# Fitting a minibinder to saccharopine dehydrogenase-like oxidoreductase

The covered surface of saccharopine dehydrogenase-like oxidoreductase consists of a β-sheet edge, the helices beside it and several loops. A 64-residue minibinder lies across it. The structures are computed, so read every effect on binding as a prediction, not a measurement.

Target sequence: MATEARPFHLVVLGASGFTGQFVAQEVAREQVVPEQSPRLPWAVAGRSREKLQRVLERAALKLGRPTLPSEVGIIICDITNPASLDEMAKQAAVVLNCVGPYRFYGEPVVKACIENGTSCIDICGEPQAL

Starting binder: QSEIKSVTLLGERESPDRDIYTFRVDYEDGSTRLVIEIIEDGRVYVVAILFPPNFNFSIRSYLN

Backbone model:
């Protein structure tokens, strides 16, 4: 039942990882919102508040947006803890899952999203130079 | 900006509060844009992620 108000349209899970940092920067950079509306409410999620804060600070510097870290939510979420996945999923309309590899971590995230009526998109990136 | 090669609907979710559509846009130069469209209260919000041509990745959407 997705009729309940949720604080975030979008959550980037695994935002401190390789793919997640890139995705978070792109979400911050490429939004189109209705004129006279506030920016889309979104958050970054992962295990470490410090790393998540650093991701937002880097994006802020890159984009010339010093207020970005105060505009984006931070959700502490450990993918090995199903309760934390549930708590994250119910706050979001869409979860961009950047935690890899998918075969080990994708199913618990998808399950939490389905159970909470949350759309889930897996983005699995592989570095060229390992 | 390169020309669009194809647009693929990855998924959709419709609810009383909002509708969500997810698209993959592939460009002739090999770049890919993931587009998330959220329609709420008659308003349209768009978020996009542009992957450059050599970014090795995969996208899977789970709706419904």
């Amino acid at each position: 039942m997705a009729t309940e108000a949720r604080p975030f349209h979008l959550v980037v899970l695994g935002a401190s990882g390789f793919t997640g940092q890139f995705v978070a920067q792109e979400v911050a950079r490429e939004q189109v919102v209705p004129e006279q509306s506030p920016r889309l409410p979104w958050a970054v999620a992962g295990r470490s508040r410090e790393k998540l804060q650093r991701v937002l600070e880097r994006a802020a510097l890159k984009l010339g947006r010093p207020t970005l870290p105060s505009e984006v939510g931070i959700i502490i979420c450990d993918i090995t803890n199903p309760a934390s996945l549930d708590e994250m999923a119910k706050q979001a309309a869409v979860v961009l899952n950047c935690v890899g590899p998918y075969r080990f971590y994708g199913e618990p995230v998808v399950k939490a999203c389905i159970e909470n009526g949350t759309s889930c998109i897996d983005i699995c990136g592989e570095p060229q130079a390992l | 900006q390169s020309e669009i090669k194809s647009v693929t609907l990855l998924g959709e979710r419709e609810s009383p509060d909002r509708d969500i559509y997810t698209f993959r846009v592939d460009y002739e130069d090999g770049s890919t844009r993931l587009v998330i469209e959220i329609i709420e209260d008659g308003r349209v919000y768009v978020v996009a992620i542009l992957f450059p041509p050599n970014f090795n990745f995969s996208i899977r959407s789970y709706l419904n």

Each step edits the best design so far and is compared with it. Residues belong to the binder unless identified as the target's.

## The sheet face and its loops

Q: What's the binding outcome of Ile38Val, Ile49Tyr and Phe57Trp?

A: A large predicted reduction, so the starting design stays. Originally, Ile38 in strand 3 meets target His9, Ile49 in strand 4 rests on the target helix at Glu26 and Val27, and Phe57 in strand 5 grazes target Cys124 and Gly125. The bulkier rings may crowd the interface, but the variant cannot be placed reliably enough to tell.

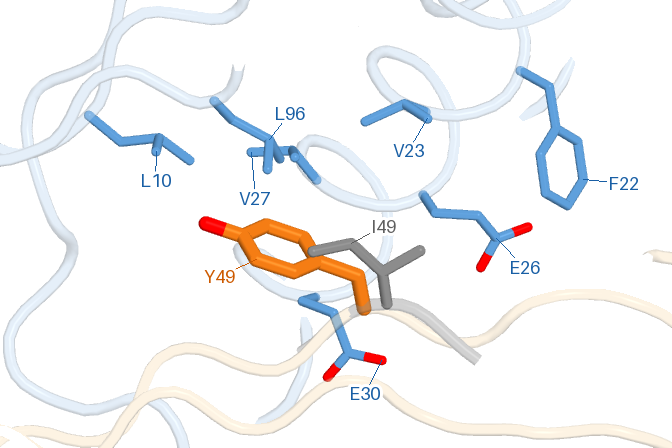
Ile49Tyr, with the old side chain gray, the new one orange and target residues, including Glu26 and Val27, blue. These views use one predicted model apiece and draw its polar contacts as dashes; the text follows the consensus of the predictions, so the two can differ.

Q: Is binding gained or reduced with Asp17Arg, Asn54Gly and Ser58Thr?

A: Gained, by prediction, and all three carry forward. Loop residue 17 trades contact with target Thr3 for a salt bridge to target Glu4. Gly54 loses a backbone hydrogen bond to target Gln128, while Thr58 keeps its backbone pairing with target Cys124. Charge pairing, glycine's flexibility or threonine's preference for strands could each help.

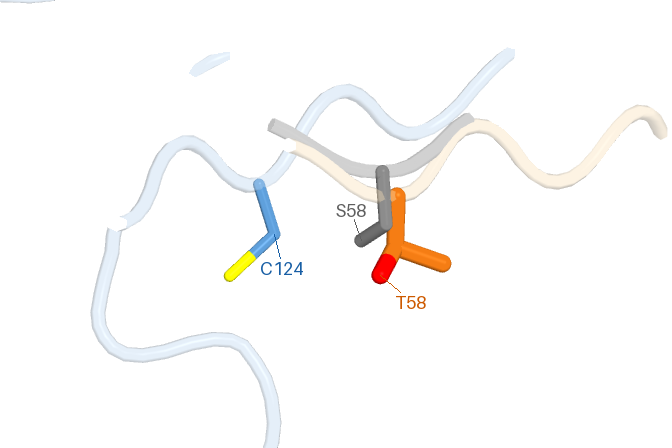
Ser58Thr beside target Cys124.

Q: Is the combination of Thr22Val, Ala48Val, Phe57Tyr and Ser61Ala neutral for binding?

A: No, it's predicted to be beneficial, and all four are kept. Val22 in strand 2 offers target Ile121 a fully nonpolar partner, and Tyr57 settles against target Ile123 and Gly125. Val48 still touches target Glu30 but loses their backbone bond, and position 61 remains in glancing contact. Better nonpolar packing is a plausible cause, though no edit is isolated.

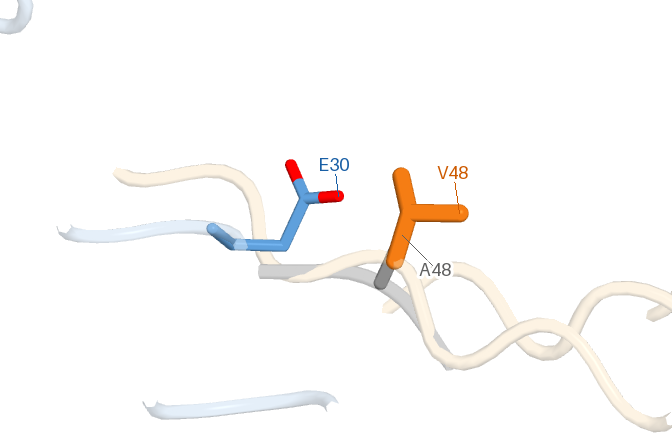
Ala48Val beside target Glu30.

Q: Do Arg18Tyr, Val22Leu, Phe51Pro and Asn56Asp cost us anything in binding?

A: Yes, predicted binding falls, and the edits are dropped. Phe51 reaches from a loop to target Phe22, Val23 and Ile123, whereas proline makes no lasting contact. Tyr18 adds a hydrogen bond to the backbone of target Arg6, and Leu22 and Asp56 keep their partners. Vacating the hydrophobic patch is therefore a likely contributor.

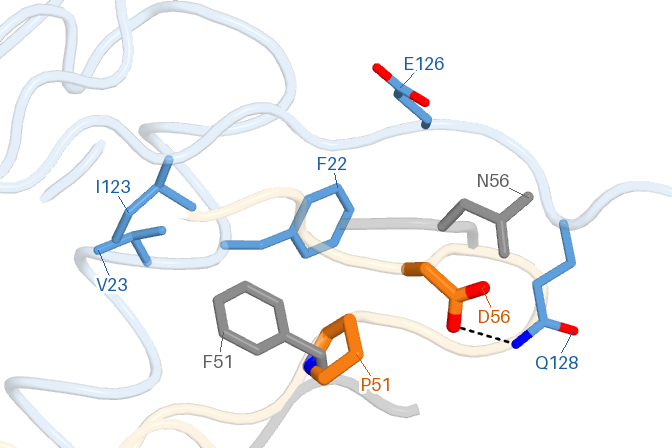
Asn56Asp and Phe51Pro with target Phe22, Val23, Ile123, Glu126 and Gln128.

Q: If we swap in Ile59Pro, does the binder hold onto the target any differently?

A: Yes, its modelled hold weakens, so Ile59 stays. This residue only brushes the target, but sits between Thr58 and Arg60, which pair with the target's edge strand. Proline restricts the backbone and lacks an amide hydrogen, so it probably distorts strand 5. Consistent with that, Tyr57 leaves target Gly125, and Gly54 loses the backbone bond to target Gln128 that it acquired in step 3.

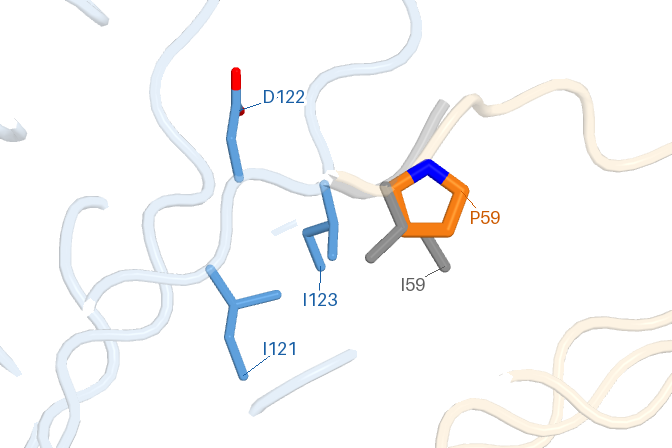
Ile59Pro opposite target Ile121, Asp122 and Ile123.

Q: What's the binding outcome of Val25Ile?

A: No meaningful shift is predicted, and Val25 stays. Neither side chain makes lasting target contact from this spot in strand 2, so the extra carbon presumably has nothing to engage.

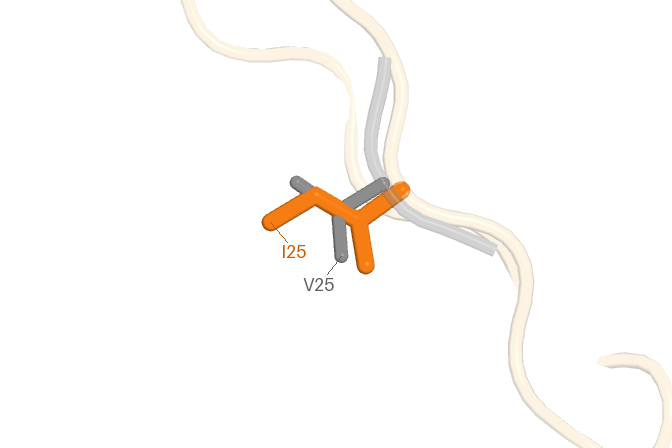
Val25Ile, with no target residue near enough to draw.

## The rim and the strands behind it

Q: Is binding gained or reduced with Arg17Pro, Ile36Val, Leu50Glu and Leu63Phe?

A: Sharply reduced in the prediction, and none is kept. The shorter Val36 meets target Val94 instead of target Leu96 and Ile121. Glu50 forms a salt bridge with target Arg29 but lies near the target's acidic Glu26 and Glu30. Phe63 only skims target Ser119, while Pro17 still touches target Glu4. Thinner central packing and charge repulsion may both contribute.

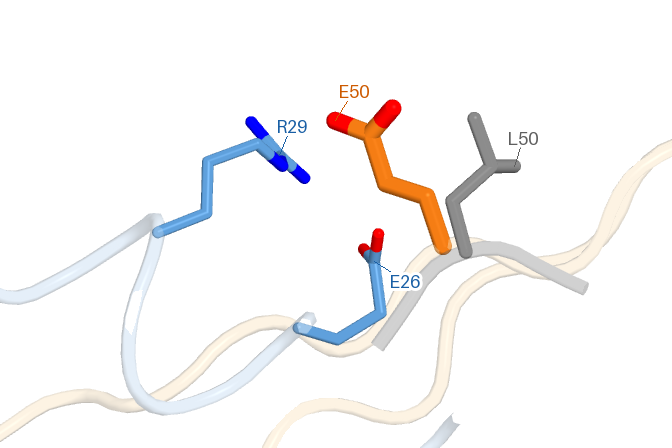
Leu50Glu near target Glu26 and Arg29.

Q: Is Arg17Val a neutral change as far as binding goes?

A: Yes, it is predicted to be neutral, and Arg17 stays. Valine rests on target Thr3 where arginine meets target Glu4. This suggests that the loop does not need a positive charge here.

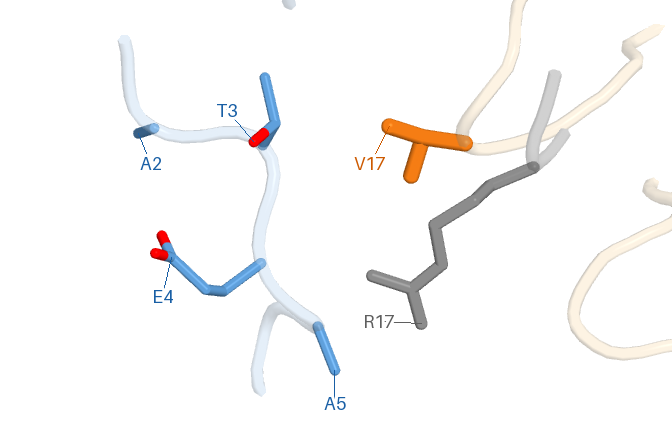
Arg17Val alongside target Ala2, Thr3, Glu4 and Ala5.

Q: Do Arg18Leu, Thr58Phe and Arg60Val cost us anything in binding?

A: No cost is predicted, but without a gain they are set aside. Leu18 largely withdraws from target Ala93. Phe58 and Val60 preserve the backbone bonds to target Cys124 and Asp122, respectively. Those bonds use no side-chain atoms, which probably explains why such different residues serve.

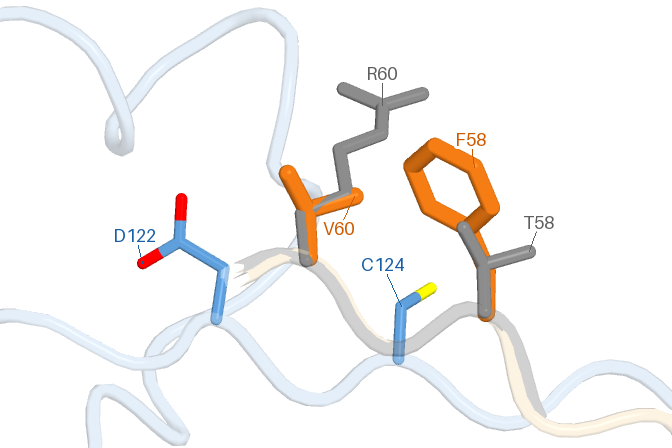
Arg60Val and Thr58Phe opposite target Asp122 and Cys124.

Q: If we swap in Arg43Val, does the binder hold on any differently?

A: Not really; the modelled hold is as before, and Arg43 stays. Both side chains lean from strand 4 onto target Pro38, a contact that apparently needs neither arginine's length nor its charge.

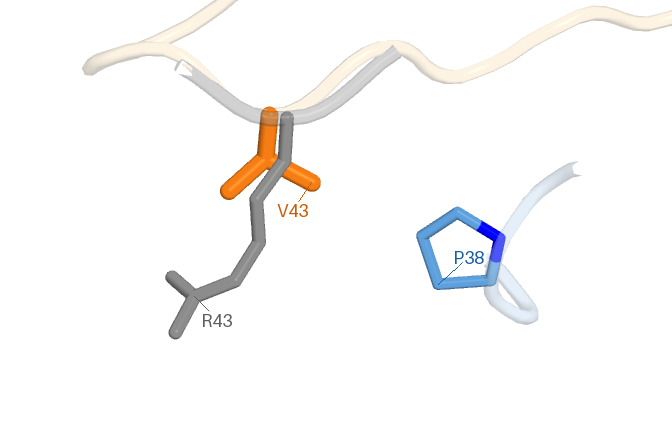
Arg43Val beside target Pro38.

## The hydrophobic face and the edge strand

Q: What's the binding outcome of Val22Met, Glu40Leu and Leu63Asn?

A: A large predicted reduction, so all are discarded. Met22 keeps target Ile121 and also reaches target Val94 and Ser119. Leu40 still touches target His9 but cannot supply glutamate's hydrogen bond, and Asn63 mostly leaves target Ser119. The lost bond, the looser tail or crowding by methionine could each matter.

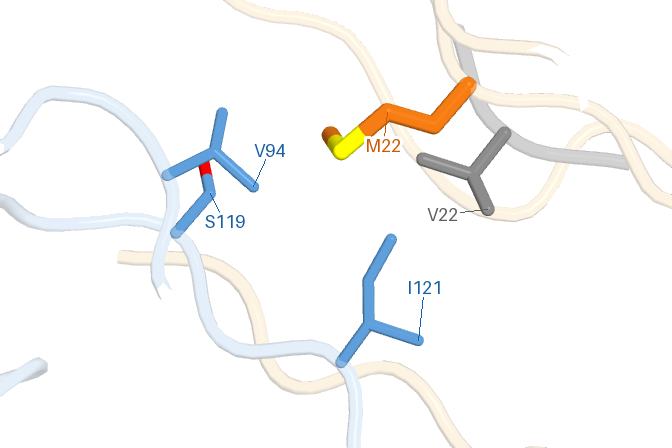
Val22Met among target Val94, Ser119 and Ile121.

Q: Is binding gained or reduced with Leu34Phe, Arg43Leu, Phe55Ile and Tyr62Ala?

A: Greatly reduced, by prediction, and none carries forward. Position 34 loses target Ile123, position 55 loses target Phe18, Glu126 and Pro127, and position 62 loses target Val110. Leu43 shifts from target Pro38 to target Pro34. Ala62 still pairs with the backbone of target Cys120, suggesting that strand pairing needs side-chain packing around it.

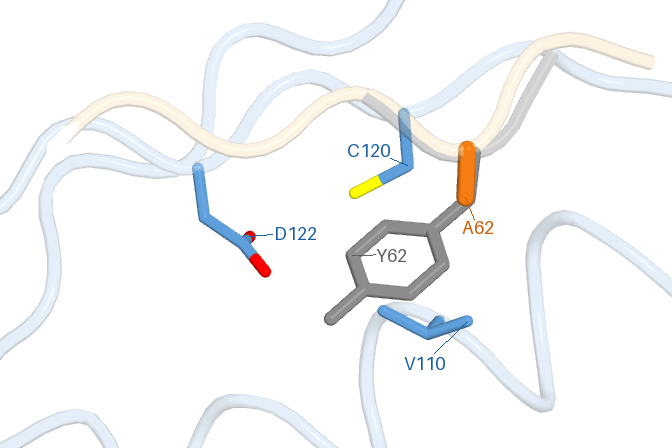
Tyr62Ala with target Val110, Cys120 and Asp122.

Q: Is Tyr62Phe a neutral change for binding?

A: Yes, neutral in the prediction, and Tyr62 stays. Phenylalanine preserves both the contact with target Val110 and the backbone bond to target Cys120. Only the hydroxyl is removed, so that group appears dispensable.

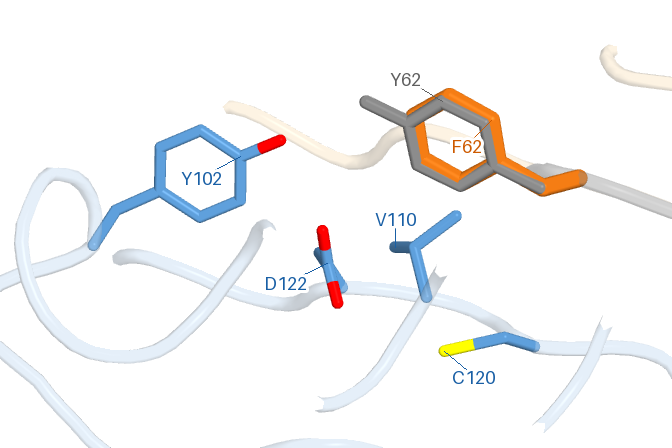
Tyr62Phe with target Tyr102, Val110, Cys120 and Asp122.

## Along the target helix

Q: Do Arg43Gly, Val48Phe, Leu50His and Ala61Phe cost us anything in binding?

A: Yes, computed binding drops, and the edits are left behind. Gly43 gives up target Pro38, while Phe48 and His50 maintain contact with target Glu30 and Glu26. Phe61 now presses on target Ile121 as Val22 loses it, so the new ring may displace existing packing. Glu40 also loses its hydrogen bond to target His9.

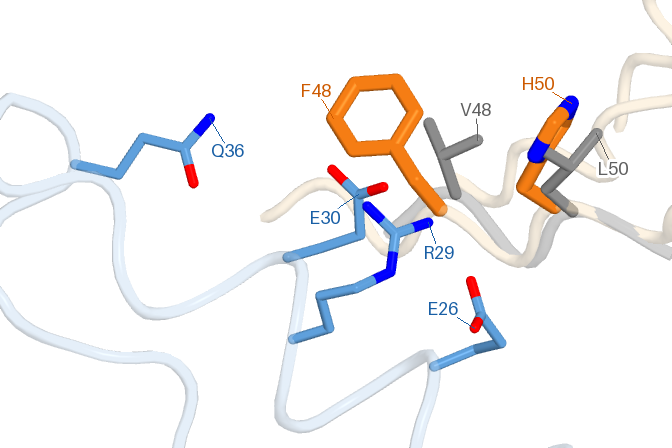
Val48Phe and Leu50His near target Glu26, Arg29, Glu30 and Gln36.

Q: If we swap in Ile36Asp, Ile49Asn and Arg60Leu, does the binder hold on any differently?

A: Yes, its predicted hold is far weaker, and the edits are rejected. No reliable placement emerges, so only the old contacts offer clues. Ile36 covers target Leu96 and Ile121, and Ile49 covers target Val23, Glu26 and Val27. Burying polar groups on these largely oily surfaces is probably costly. Position 60 is less suspect, having tolerated valine.

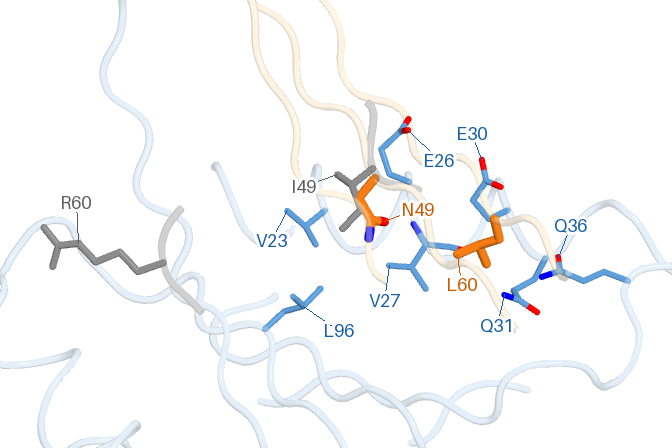
Ile49Asn and Arg60Leu laid onto the earlier design's pose, with target residues including Val23, Glu26, Val27 and Leu96.

## The loops and the binder's tail

Q: What's the binding outcome of Arg17Lys?

A: No meaningful shift is expected, and Arg17 stays. Lysine keeps the charge but loses contact with target Glu4, again suggesting that this contact matters little. Elsewhere, Tyr62 gains a hydrogen bond to target Tyr102.

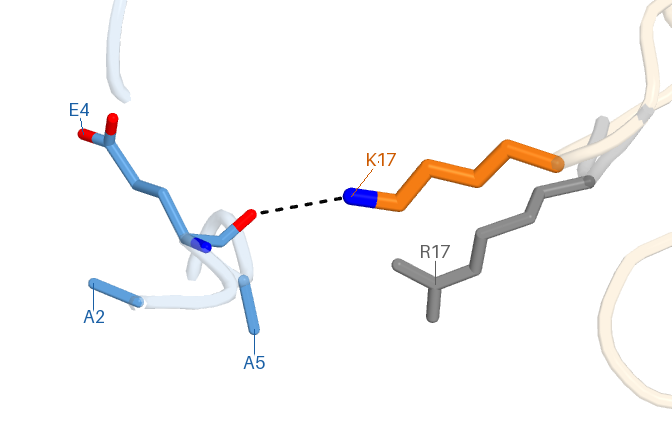
Arg17Lys near target Ala2, Glu4 and Ala5.

Q: Is binding gained or reduced with Arg17Asp, Asn56Ile and Asn64Gln?

A: Neither; predicted binding is about unchanged, and none is adopted. Asp17 leaves target Glu4. Ile56 loses a hydrogen bond to target Gln128 but retains backbone pairing with target Glu126. Gln64 trades hydrogen bonds to the target backbone at Cys113 and Ile114 for broader packing nearby. These polar contacts seem replaceable, although the effects could cancel.

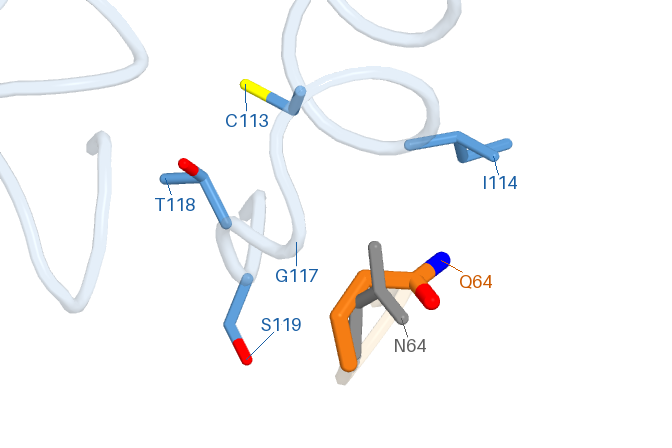
Asn64Gln with target Cys113, Ile114, Gly117, Thr118 and Ser119.

Q: Is Phe51Leu a neutral change as far as binding goes?

A: No, it's predicted to be beneficial, and Leu51 is kept. Leucine retains target Ile123 while releasing target Phe22 and Val23, and Leu34 gains target Leu96. A smaller nonpolar side chain may let the sheet settle more comfortably, though the contacts alone do not explain the gain.

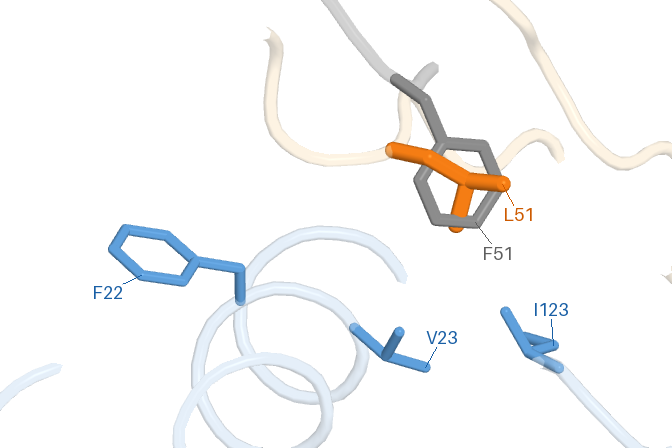
Phe51Leu among target Phe22, Val23 and Ile123.

Q: Do Val22His, Leu50Gln and Tyr62Trp cost us anything in binding?

A: Yes, a great deal by prediction, so none is kept. His22 puts a polar ring against target Val94 and Ile121. Gln50 preserves the backbone bond to target Glu26. Trp62 keeps its partners and adds target Asp122, but neighbouring Leu63 loses target Ser119. Buried polarity at 22 or excess bulk at 62 may outweigh the added contacts.

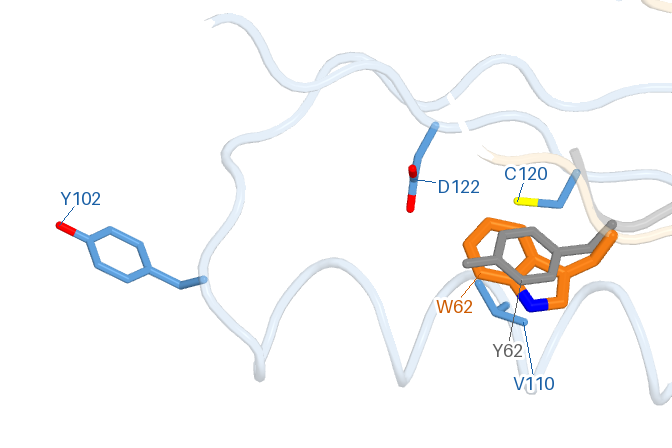
Tyr62Trp with target Tyr102, Val110, Cys120 and Asp122.

## The whole interface

The best design overall comes from step 18 and is predicted to bind far better than the start, with a confidently modelled interface. It carries Asp17Arg, Thr22Val, Ala48Val, Phe51Leu, Asn54Gly, Phe57Tyr, Ser58Thr and Ser61Ala.

Final binder: QSEIKSVTLLGERESPRRDIYVFRVDYEDGSTRLVIEIIEDGRVYVVVILLPPGFNYTIRAYLN

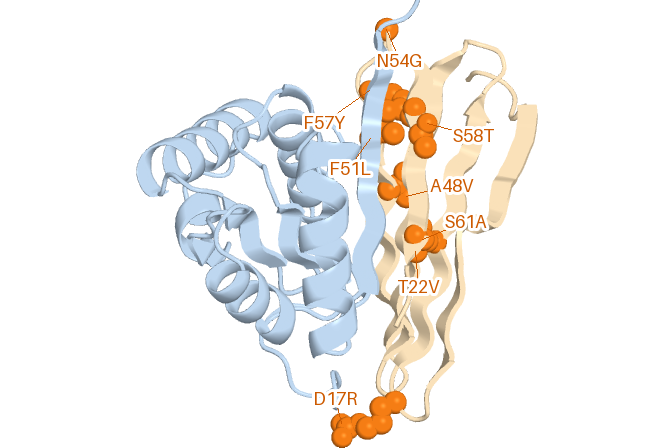
The final complex, with the target pale blue, the binder pale orange and side chains that differ from the start as orange spheres.

The predictions favor a binder that extends the target's sheet, pairing the backbone at positions 54, 56, 58, 60 and 62 with target Gln128, Glu126, Cys124, Asp122 and Cys120. Side chains at 56, 58 and 60 can vary, as can those at rim positions 17 and 43.

Around that strand, they favor moderately sized nonpolar residues: Val22 and Ile36 on target Ile121, Leu34 and Leu51 on target Ile123, and Ile49 on the target helix. Rings suit positions 55, 57 and 62, against target Phe18, Ile123 and Val110 respectively, while Glu40 supplies a hydrogen bond to target His9.

They disfavor proline within the pairing strand. Less certainly, because the edits come in groups, they also disfavor polar or oversized replacements at 22, 36 and 49, an acid at 50, a bulky residue at 61, and giving up the packing at 51, 55 or 62.